# Side-chain swaps in a minibinder against shikimate kinase

The target is shikimate kinase from Candidatus Roizmanbacteria.

Target sequence: MDNLILIGLKNCGKTTLARKISDHFKMYLIKIDDLIEKQHAKDKKEKLTFREIFKKWGKDYFRSLETRILKEIERNKLKEIVVDCGGGVPMREENRQILKKIGKVVFIDLDKEINFIRIMNNGIPAFFKYKNDPKKSFVEYEKERRALYGKLADYIIRIKNESPEEILKKIIKLKIFNV

Starting binder sequence: MSPPEGMVRLDLPRAILADLRRILDEGGADAARRAHRRYIRAVERYDALTPVGIAYLKAAFHVMVLTWEEAQ

Here is the predicted structure of the unmutated complex.
Amino acid sequence: MDNLILIGLKNCGKTTLARKISDHFKMYLIKIDDLIEKQHAKDKKEKLTFREIFKKWGKDYFRSLETRILKEIERNKLKEIVVDCGGGVPMREENRQILKKIGKVVFIDLDKEINFIRIMNNGIPAFFKYKNDPKKSFVEYEKERRALYGKLADYIIRIKNESPEEILKKIIKLKIFNV
Amino acid sequence: MSPPEGMVRLDLPRAILADLRRILDEGGADAARRAHRRYIRAVERYDALTPVGIAYLKAAFHVMVLTWEEAQ
């Protein structure tokens, strides 16, 4: 059975969907951002959220933790896993190469306008470049990432207002594991 | 008696899961959950698994219990 890797923009619904995939297919759910927090706490004796780690220690350090975790998953040949990737994981070329070795990549492609609204409901993200122009910031953020996600993905699931259950049915219909 | 170190990085989680399966089959989900918590505390206390290893163990146990409950 192949492993599944979920990618997508912030607030696209990956986390809820990853749990449903795990329960339906009896796969082991691995959350990269949770592992970053645990690895950081072990290495630095400091308990921070993944967002606080990114802000305090910077992007390069954060990406190094992502790569370290992905290498361990690949090296140990973990099977029957669904991996919930943080949105930044695919931004490093080394990470993209490792993801392709680990399993099948599914891009959860939430409608742009709906995704923007969901992001803004949680307040303006710290990573938005233009705090006074959130839409411009989102357009810039989305454009770069969507291009990389599309090239990386083995499957693209386009959604608007579908429930997590409806999205799971779409994934089942892809017959990813019928080899 | 031990397998070569480089080829069996998952031997400890697998041994723990085998024991948890036995406990689950003999004593049910509550007994297995208590044993799982004891194992997690031990591997954390003695630094016996990486965070990835612990996450894998937890995820595999979740699926084990889910599958067992569905079969009841």
């Amino acid at each position: 059975m192949d492993n599944l890797i979920l990618i997508g923009l912030k607030n696209c619904g990956k986390t809820t969907l990853a749990r449903k995939i795990s329960d339906h297919f009896k796969m082991y759910l691995i959350k990269i951002d949770d592992l970053i927090e645990k690895q950081h706490a072990k290495d630095k004796k400091e308990k921070l959220t993944f967002r606080e780690i990114f802000k305090k220690w910077g992007k390069d350090y954060f990406r190094s933790l992502e790569t370290r975790i992905l290498k361990e998953i690949e090296r140990n040949k973990l099977k029957e896993i669904v991996v919930d990737c943080g949105g930044g994981v695919p931004m490093r070329e080394e990470n993209r190469q490792i993801l392709k070795k680990i399993g099948k990549v599914v891009f959860i492609d939430l409608d742009k306008e709906i995704n923007f609204i969901r992001i803004m409901n949680n307040g303006i993200p710290a990573f938005f470049k233009y705090k006074n122009d959130p839409k411009k910031s989102f357009v810039e953020y989305e454009k770069e990432r969507r291009a990389l996600y599309g090239k990386l993905a083995d499957y693209i699931i386009r959604i608007k207002n579908e429930s997590p259950e409806e999205i799971l049915k779409k994934i089942i219909k892809l017959k990813i594991f019928n080899v | 008696m031990s397998p070569p170190e480089g080829m069996v990085r998952l031997d400890l989680p697998r041994a723990i899961l085998a024991d948890l399966r036995r406990i689950l089959d003999e004593g049910g989900a509550d007994a297995a959950r208590r044993a799982h918590r004891r194992y997690i505390r031990a591997v954390e206390r003695y630094d016996a698994l990486t965070p990835v290893g612990i996450a894998y163990l937890k995820a595999a146990f979740h699926v084990m219990v889910l599958t067992w409950e569905e079969a009841q």

All structures and binding outcomes below are computational predictions, and none has been measured.

## Step 1: V52→R

Set against the starting design, which serves as the first reference, V52→R is predicted to bind far worse. Binder V52, on helix 3, rests against target L35 and E72. Arginine might in principle pair with that glutamate, but the variant cannot be placed reliably on the target. A long, charged side chain probably fits poorly in this partly nonpolar site. The swap is dropped.

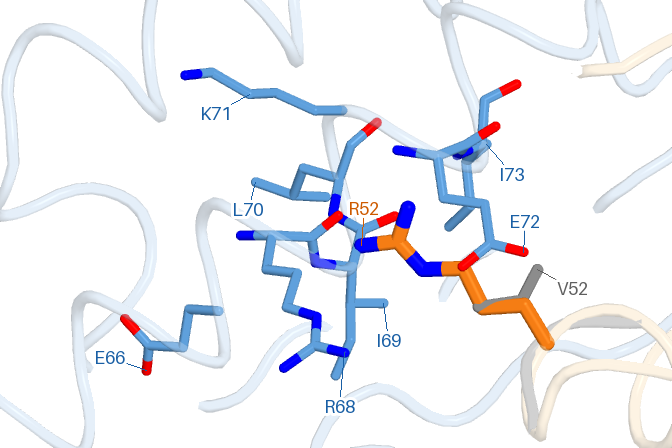
V52→R near target I69, E72 and I73, with the variant laid onto the reference pose, the old side chain gray, the new one orange and target residues blue. The close-ups each come from a single predicted structure, whose polar contacts are dashed; the discussion ignores those that don't recur across predictions.

## Step 2: A59→W

The calculations estimate that A59→W greatly diminishes binding. Binder A59, on helix 3, lies against target Y28. Tryptophan additionally reaches target L78 and K79, hydrogen-bonding to the latter's backbone, but the binder shifts and loses contacts, including that of its V52 with target L35. The large ring seems to gain its partners at the expense of the overall fit, and alanine stays.

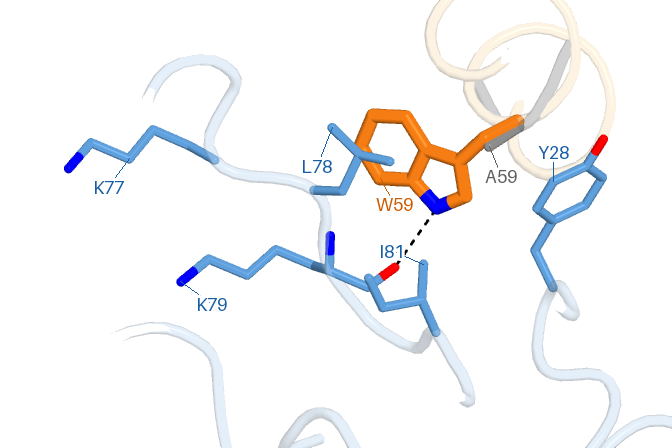
A59→W near target Y28, L78 and K79, with the old binder laid onto the new pose.

## Step 3: A60→M/H62→Y

For A60→M/H62→Y, predicted binding is far weaker than that of the reference. On binder helix 3, A60 touches target Y28, while H62 hydrogen-bonds to target R19 and D23. In the repositioned variant, methionine has no stable partner, and tyrosine trades those hydrogen bonds for contact with target K26, M27 and Y28. Either enlargement could displace the helix, and neither is kept.

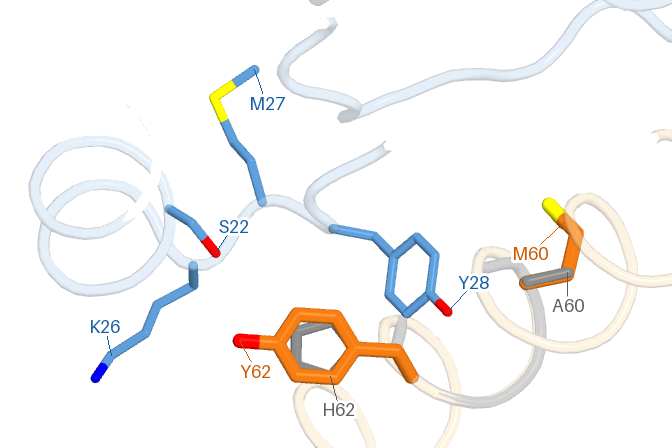
A60→M/H62→Y with target S22, K26, M27 and Y28, the old binder laid onto the new pose.

## Step 4: V52→L/A59→L

Compared with the reference, V52→L/A59→L is far inferior in modelled binding and is discarded. Binder V52 normally meets target L35 and E72, and binder A59 meets target Y28, but no dependable arrangement emerges with the leucines. Both swaps preserve nonpolar character, so excess size is a plausible cause, although their effects cannot be separated.

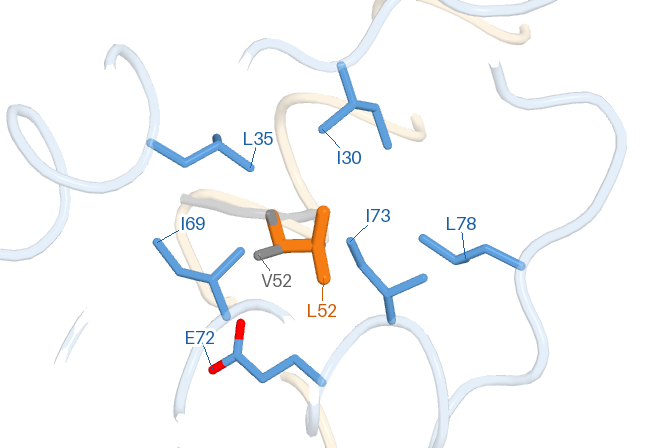
V52→L among target L35, I69, E72 and I73.

## Step 5: P13→I/V63→I

P13→I/V63→I is estimated to boost binding, and the variant becomes the reference. Binder position 13, on helix 1, has no lasting target contact before or after. On helix 3, I63 keeps the valine's contacts with target K26 and Y28 and adds M27. Binder Y56 gains a hydrogen bond to the target K79 backbone, while binder L10 leaves target L78. Isoleucine's extra carbon may fill the site better, though replacing proline could also help through the binder's fold.

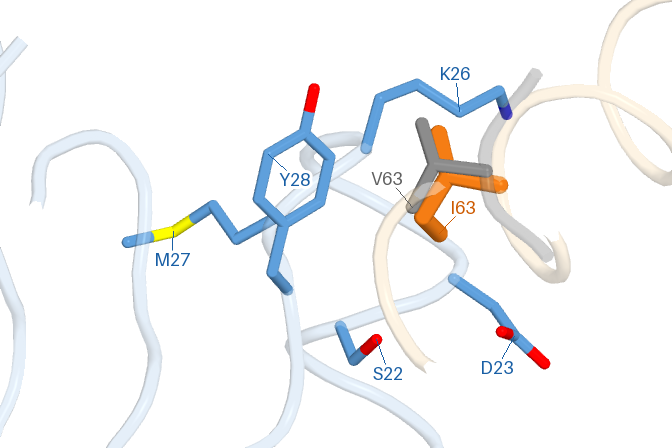
V63→I beside target K26, M27 and Y28.

## Step 6: I63→R

With I63→R, computed binding is much weaker than that of the reference. Arginine still lies along target K26 and Y28, but it loses M27 and brings its positive charge close to the lysine. Binder H62 also loses its hydrogen bond to target D23, and binder L66 parts from target D23 and K26. Repulsion probably loosens this end of helix 3, and isoleucine is retained.

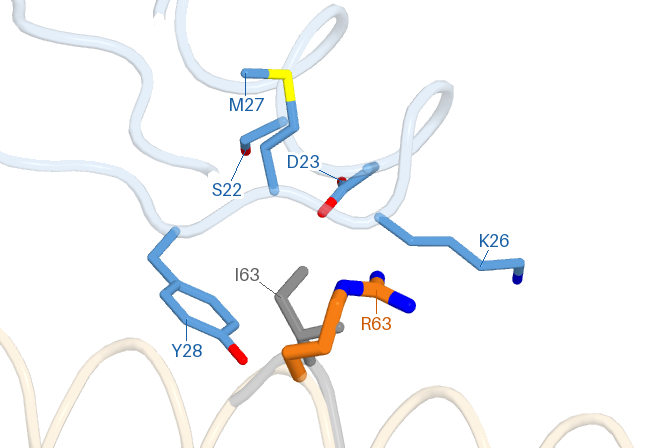
I63→R beside target D23, K26, M27 and Y28.

## Step 7: D47→I/I63→R

Against the reference, D47→I/I63→R shows far inferior predicted binding and is not kept. Binder D47, in a loop, forms a salt bridge with target K42 that isoleucine cannot make, and binder I63 covers target K26, M27 and Y28. The variant has no trustworthy bound structure. Because I63→R is already very damaging alone, the cost of removing the salt bridge remains unknown.

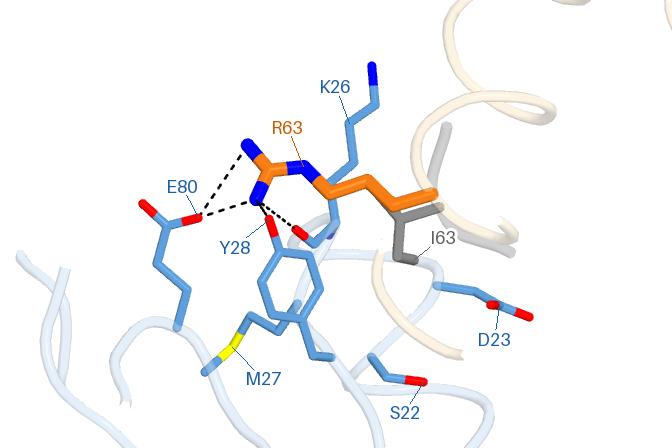
I63→R with target K26, M27, Y28 and E80.

## Step 8: E44→K

The calculations indicate that E44→K leaves binding essentially unchanged. Binder position 44 sits on helix 2, where neither glutamate nor lysine holds a contact with the target, which probably explains why a charge reversal is tolerated. The reference keeps E44.

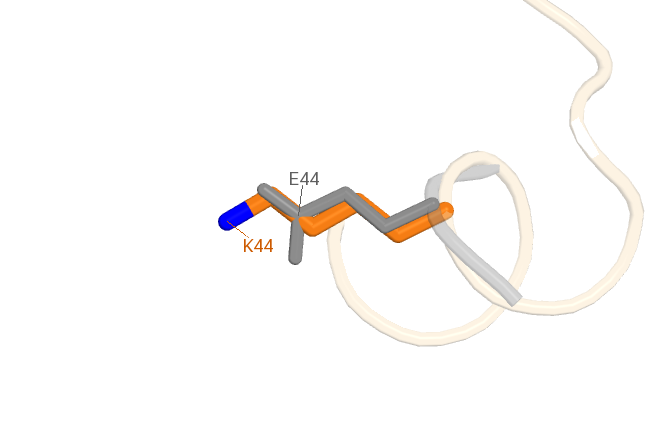
E44→K, with no target residue close enough to be drawn.

## Step 9: G6→L/E70→Y

The G6→L/E70→Y variant is expected to bind much more weakly than the reference and is set aside. In a binder loop, G6 makes a backbone hydrogen bond to target N76, whereas leucine merely leans on that residue. On helix 3, binder E70 forms a salt bridge with target K26, whereas tyrosine finds no regular partner. Either lost polar interaction could contribute.

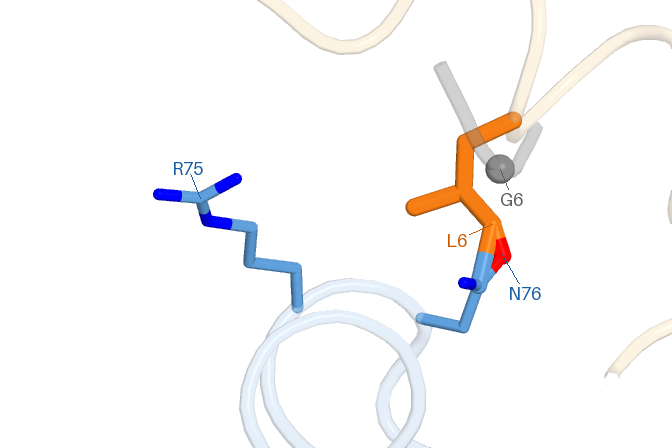
G6→L next to target R75 and N76.

## Step 10: A60→M/E70→R

Set against the reference, A60→M/E70→R is about indistinguishable in predicted binding and is not adopted. Binder M60 touches target Y28 as alanine does. Binder R70 exchanges the salt bridge to target K26 for a hydrogen bond to the target D23 backbone, and binder L66 loses touch with that lysine. The salt bridge thus appears replaceable here. Tolerance of methionine also points toward H62→Y as the problem in step 3, although the backgrounds differ.

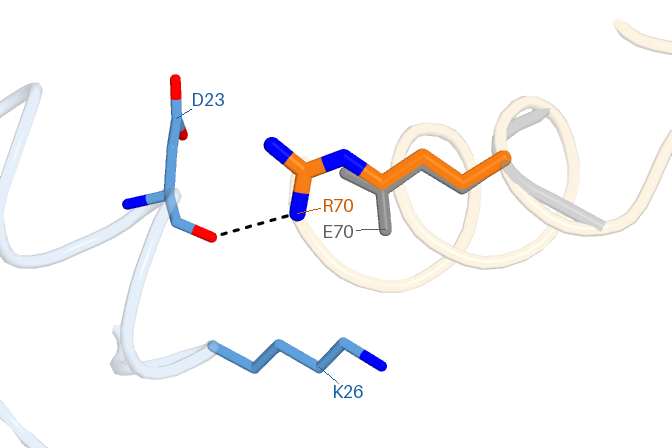
E70→R next to target D23 and K26.

## Step 11: R38→E

R38→E is computed to strengthen binding, and it joins P13→I/V63→I in the new reference. Neither arginine nor glutamate at this helix 2 position engages the target consistently, though binder L10 regains its contact with target L78. Direct contacts do not explain the gain. A more negative binder may suit the lysine-rich target surface, or the swap may subtly adjust the binder's helices.

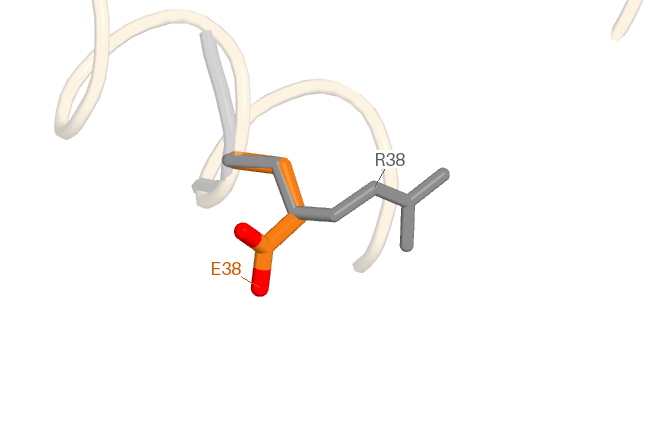
R38→E, with no target residue near enough to appear.

## Step 12: I63→A/E70→R

For I63→A/E70→R, modelled binding is far weaker than that of the reference, which stands. Binder A63 reaches only target Y28, giving up K26 and M27. Binder R70 again bonds to the target D23 backbone, but now sits near the like charge of target K26, from which binder L66 separates. Since E70→R is tolerated in step 10, the smaller residue at 63 is the likelier cause, though it is not tested alone.

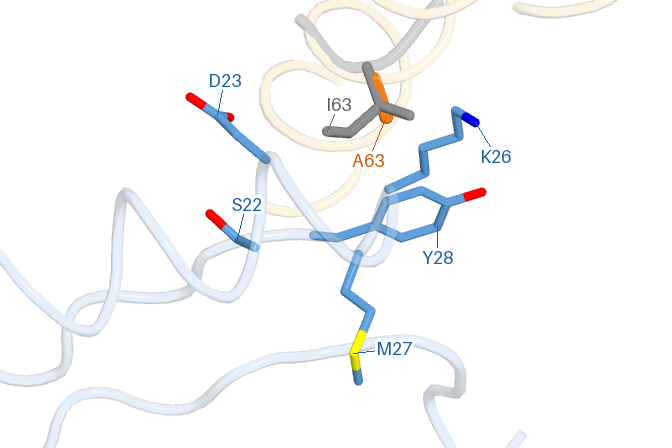
I63→A facing target K26, M27 and Y28.

## Step 13: Y56→T

Relative to the reference, Y56→T has far poorer predicted binding. Binder Y56, on helix 3, nestles among target Y28, L78 and I81 and hydrogen-bonds to the K79 backbone. Threonine only grazes target L78, and binder L10, A55 and I63 lose target L78, L35 and M27, respectively. Threonine also has a hydroxyl, but apparently lacks the reach and broad surface that this site needs. Tyrosine stays.

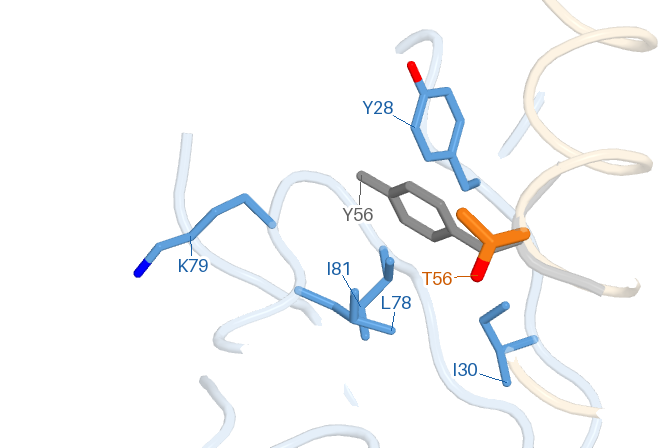
Y56→T among target Y28, L78, K79 and I81.

## Step 14: G6→N/A59→S

G6→N/A59→S is estimated to reduce binding sharply and is dropped. Binder N6 loses glycine's backbone hydrogen bond to target N76 and just brushes target R68 and E72. Binder S59 keeps target Y28 and adds contact with L29, including a hydrogen bond to its backbone. However, binder V52 and A55 leave target L35, and binder Y56 loses its bond to target K79. The new hydrogen bond seems not to repay these losses, which either swap could cause.

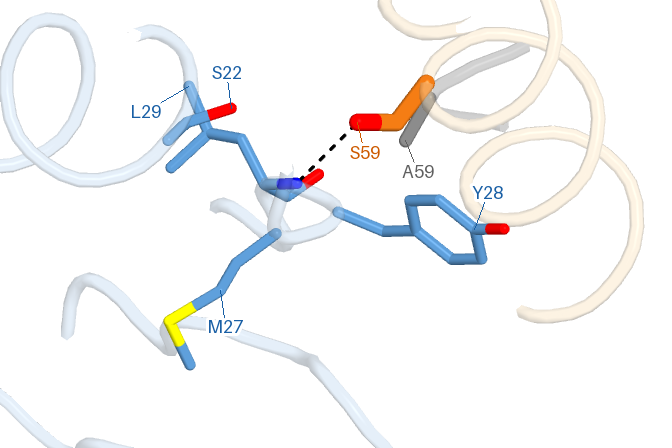
A59→S beside target Y28 and L29.

## Step 15: A55→Y/I63→Y

With A55→Y/I63→Y, expected binding falls far below that of the reference. On helix 3, binder A55 sits against target L35, and binder I63 against target K26, M27 and Y28. No convincing placement is found for the variant. Aromatic rings may be too bulky for this closely fitted helix face, but neither swap is isolated, and neither is kept.

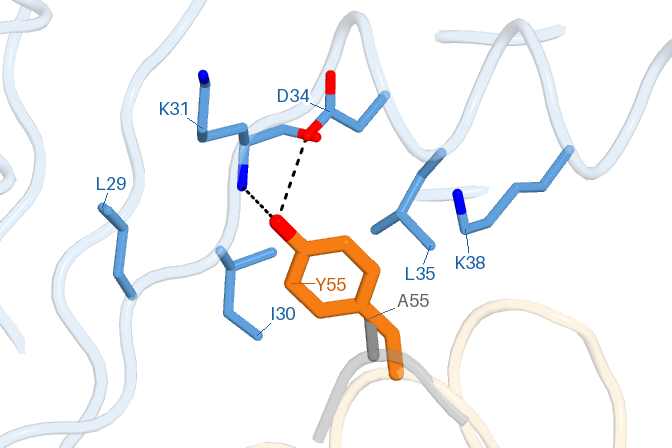
A55→Y near target I30, D34, L35 and K38.

## Step 16: Y56→S/I63→M

Compared with the reference, Y56→S/I63→M is far inferior in computed binding and is discarded. Binder S56 touches target N76 and L78 but lacks tyrosine's links to Y28, K79 and I81. Binder M63 leaves the isoleucine's site for target E80. The whole binder moves, and its G6 and V8 lose their backbone hydrogen bonds to target N76. As in step 13, removing the ring plausibly takes away an anchor, though methionine may contribute.

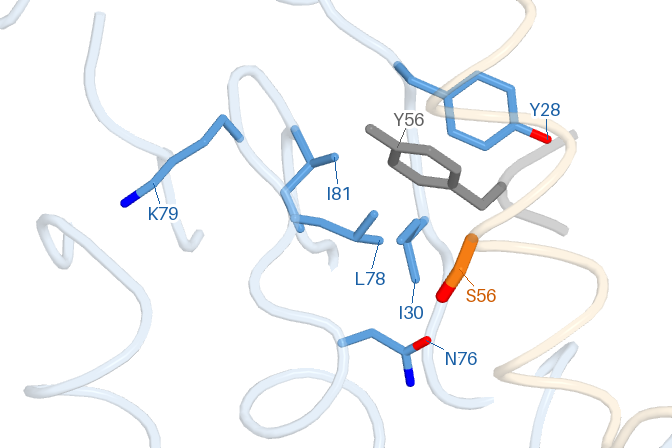
Y56→S among target Y28, N76, L78 and I81.

## Step 17: L10→K/I63→L

The calculations estimate that L10→K/I63→L diminishes binding, plainly but not drastically. On helix 1, binder K10 replaces leucine's nonpolar contact with target L78 by a hydrogen bond to the target N76 backbone. Binder L63 preserves contact with target K26, M27 and Y28, which may limit the damage, but binder Y56 loses its bond to target K79. Either swap could be responsible, and the reference stands.

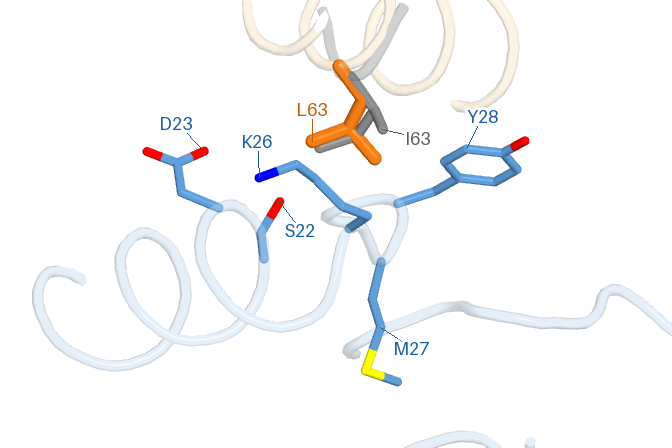
I63→L alongside target K26, M27 and Y28.

## Step 18: V8→T/I63→D

For V8→T/I63→D, predicted binding is much weaker than that of the reference. Binder V8, in a loop, lies against target E72, N76 and L78 and bonds to N76 through its own backbone. Threonine makes this position more polar, while aspartate puts a short, charged group where binder I63 covers target K26, M27 and Y28. The variant's position on the target is uncertain, so lost nonpolar contact is only a likely explanation. Both swaps are dropped.

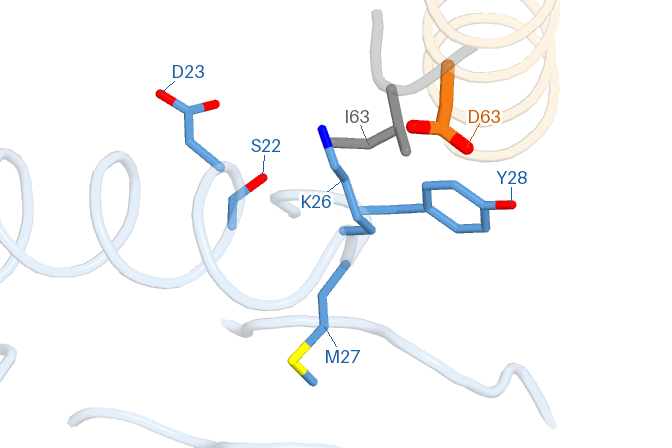
I63→D near target D23, K26, M27 and Y28.

## The resulting design: P13→I/R38→E/V63→I

The best design overall is the reference from step 11. It is predicted to bind far better than the starting design, and its interface is modelled with confidence.

Final binder sequence: MSPPEGMVRLDLIRAILADLRRILDEGGADAARRAHREYIRAVERYDALTPVGIAYLKAAFHIMVLTWEEAQ

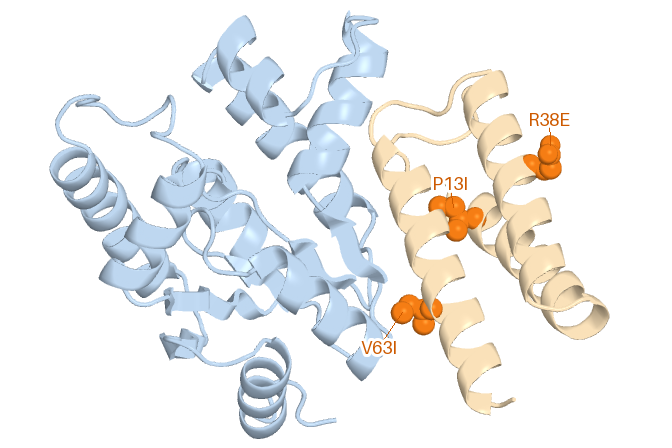
The final complex, with the target pale blue, the binder pale orange and the side chains of P13→I/R38→E/V63→I as orange spheres.

## What the target wants from a binder

The predictions favor a closely fitted, mostly nonpolar face on binder helix 3. Tyrosine at 56 spans target Y28, L78 and I81 and bonds to the K79 backbone. A medium-sized aliphatic residue at binder 63, isoleucine in the best design, covers target K26, M27 and Y28. Binder V52, A55 and A59 are best left compact against target L35 and Y28, while binder position 60 appears more forgiving.

Around this core, the favored design keeps binder G6 and V8 bonded to target N76, binder L10 against target L78, and binder H62 bonded to target D23. Binder E5, D47 and E70 pair with target R68, K42 and K26, respectively, although no swap isolates these salt bridges. Away from the interface, glutamate is preferred to arginine at binder 38.

The predictions disfavor arginine at binder 52 or 63, a bulky residue at 59 and a small one at 56. Paired swaps also suggest avoiding very small, acidic or aromatic residues at 63. A new contact or hydrogen bond is unlikely to help if it pulls helix 3 away from its existing partners.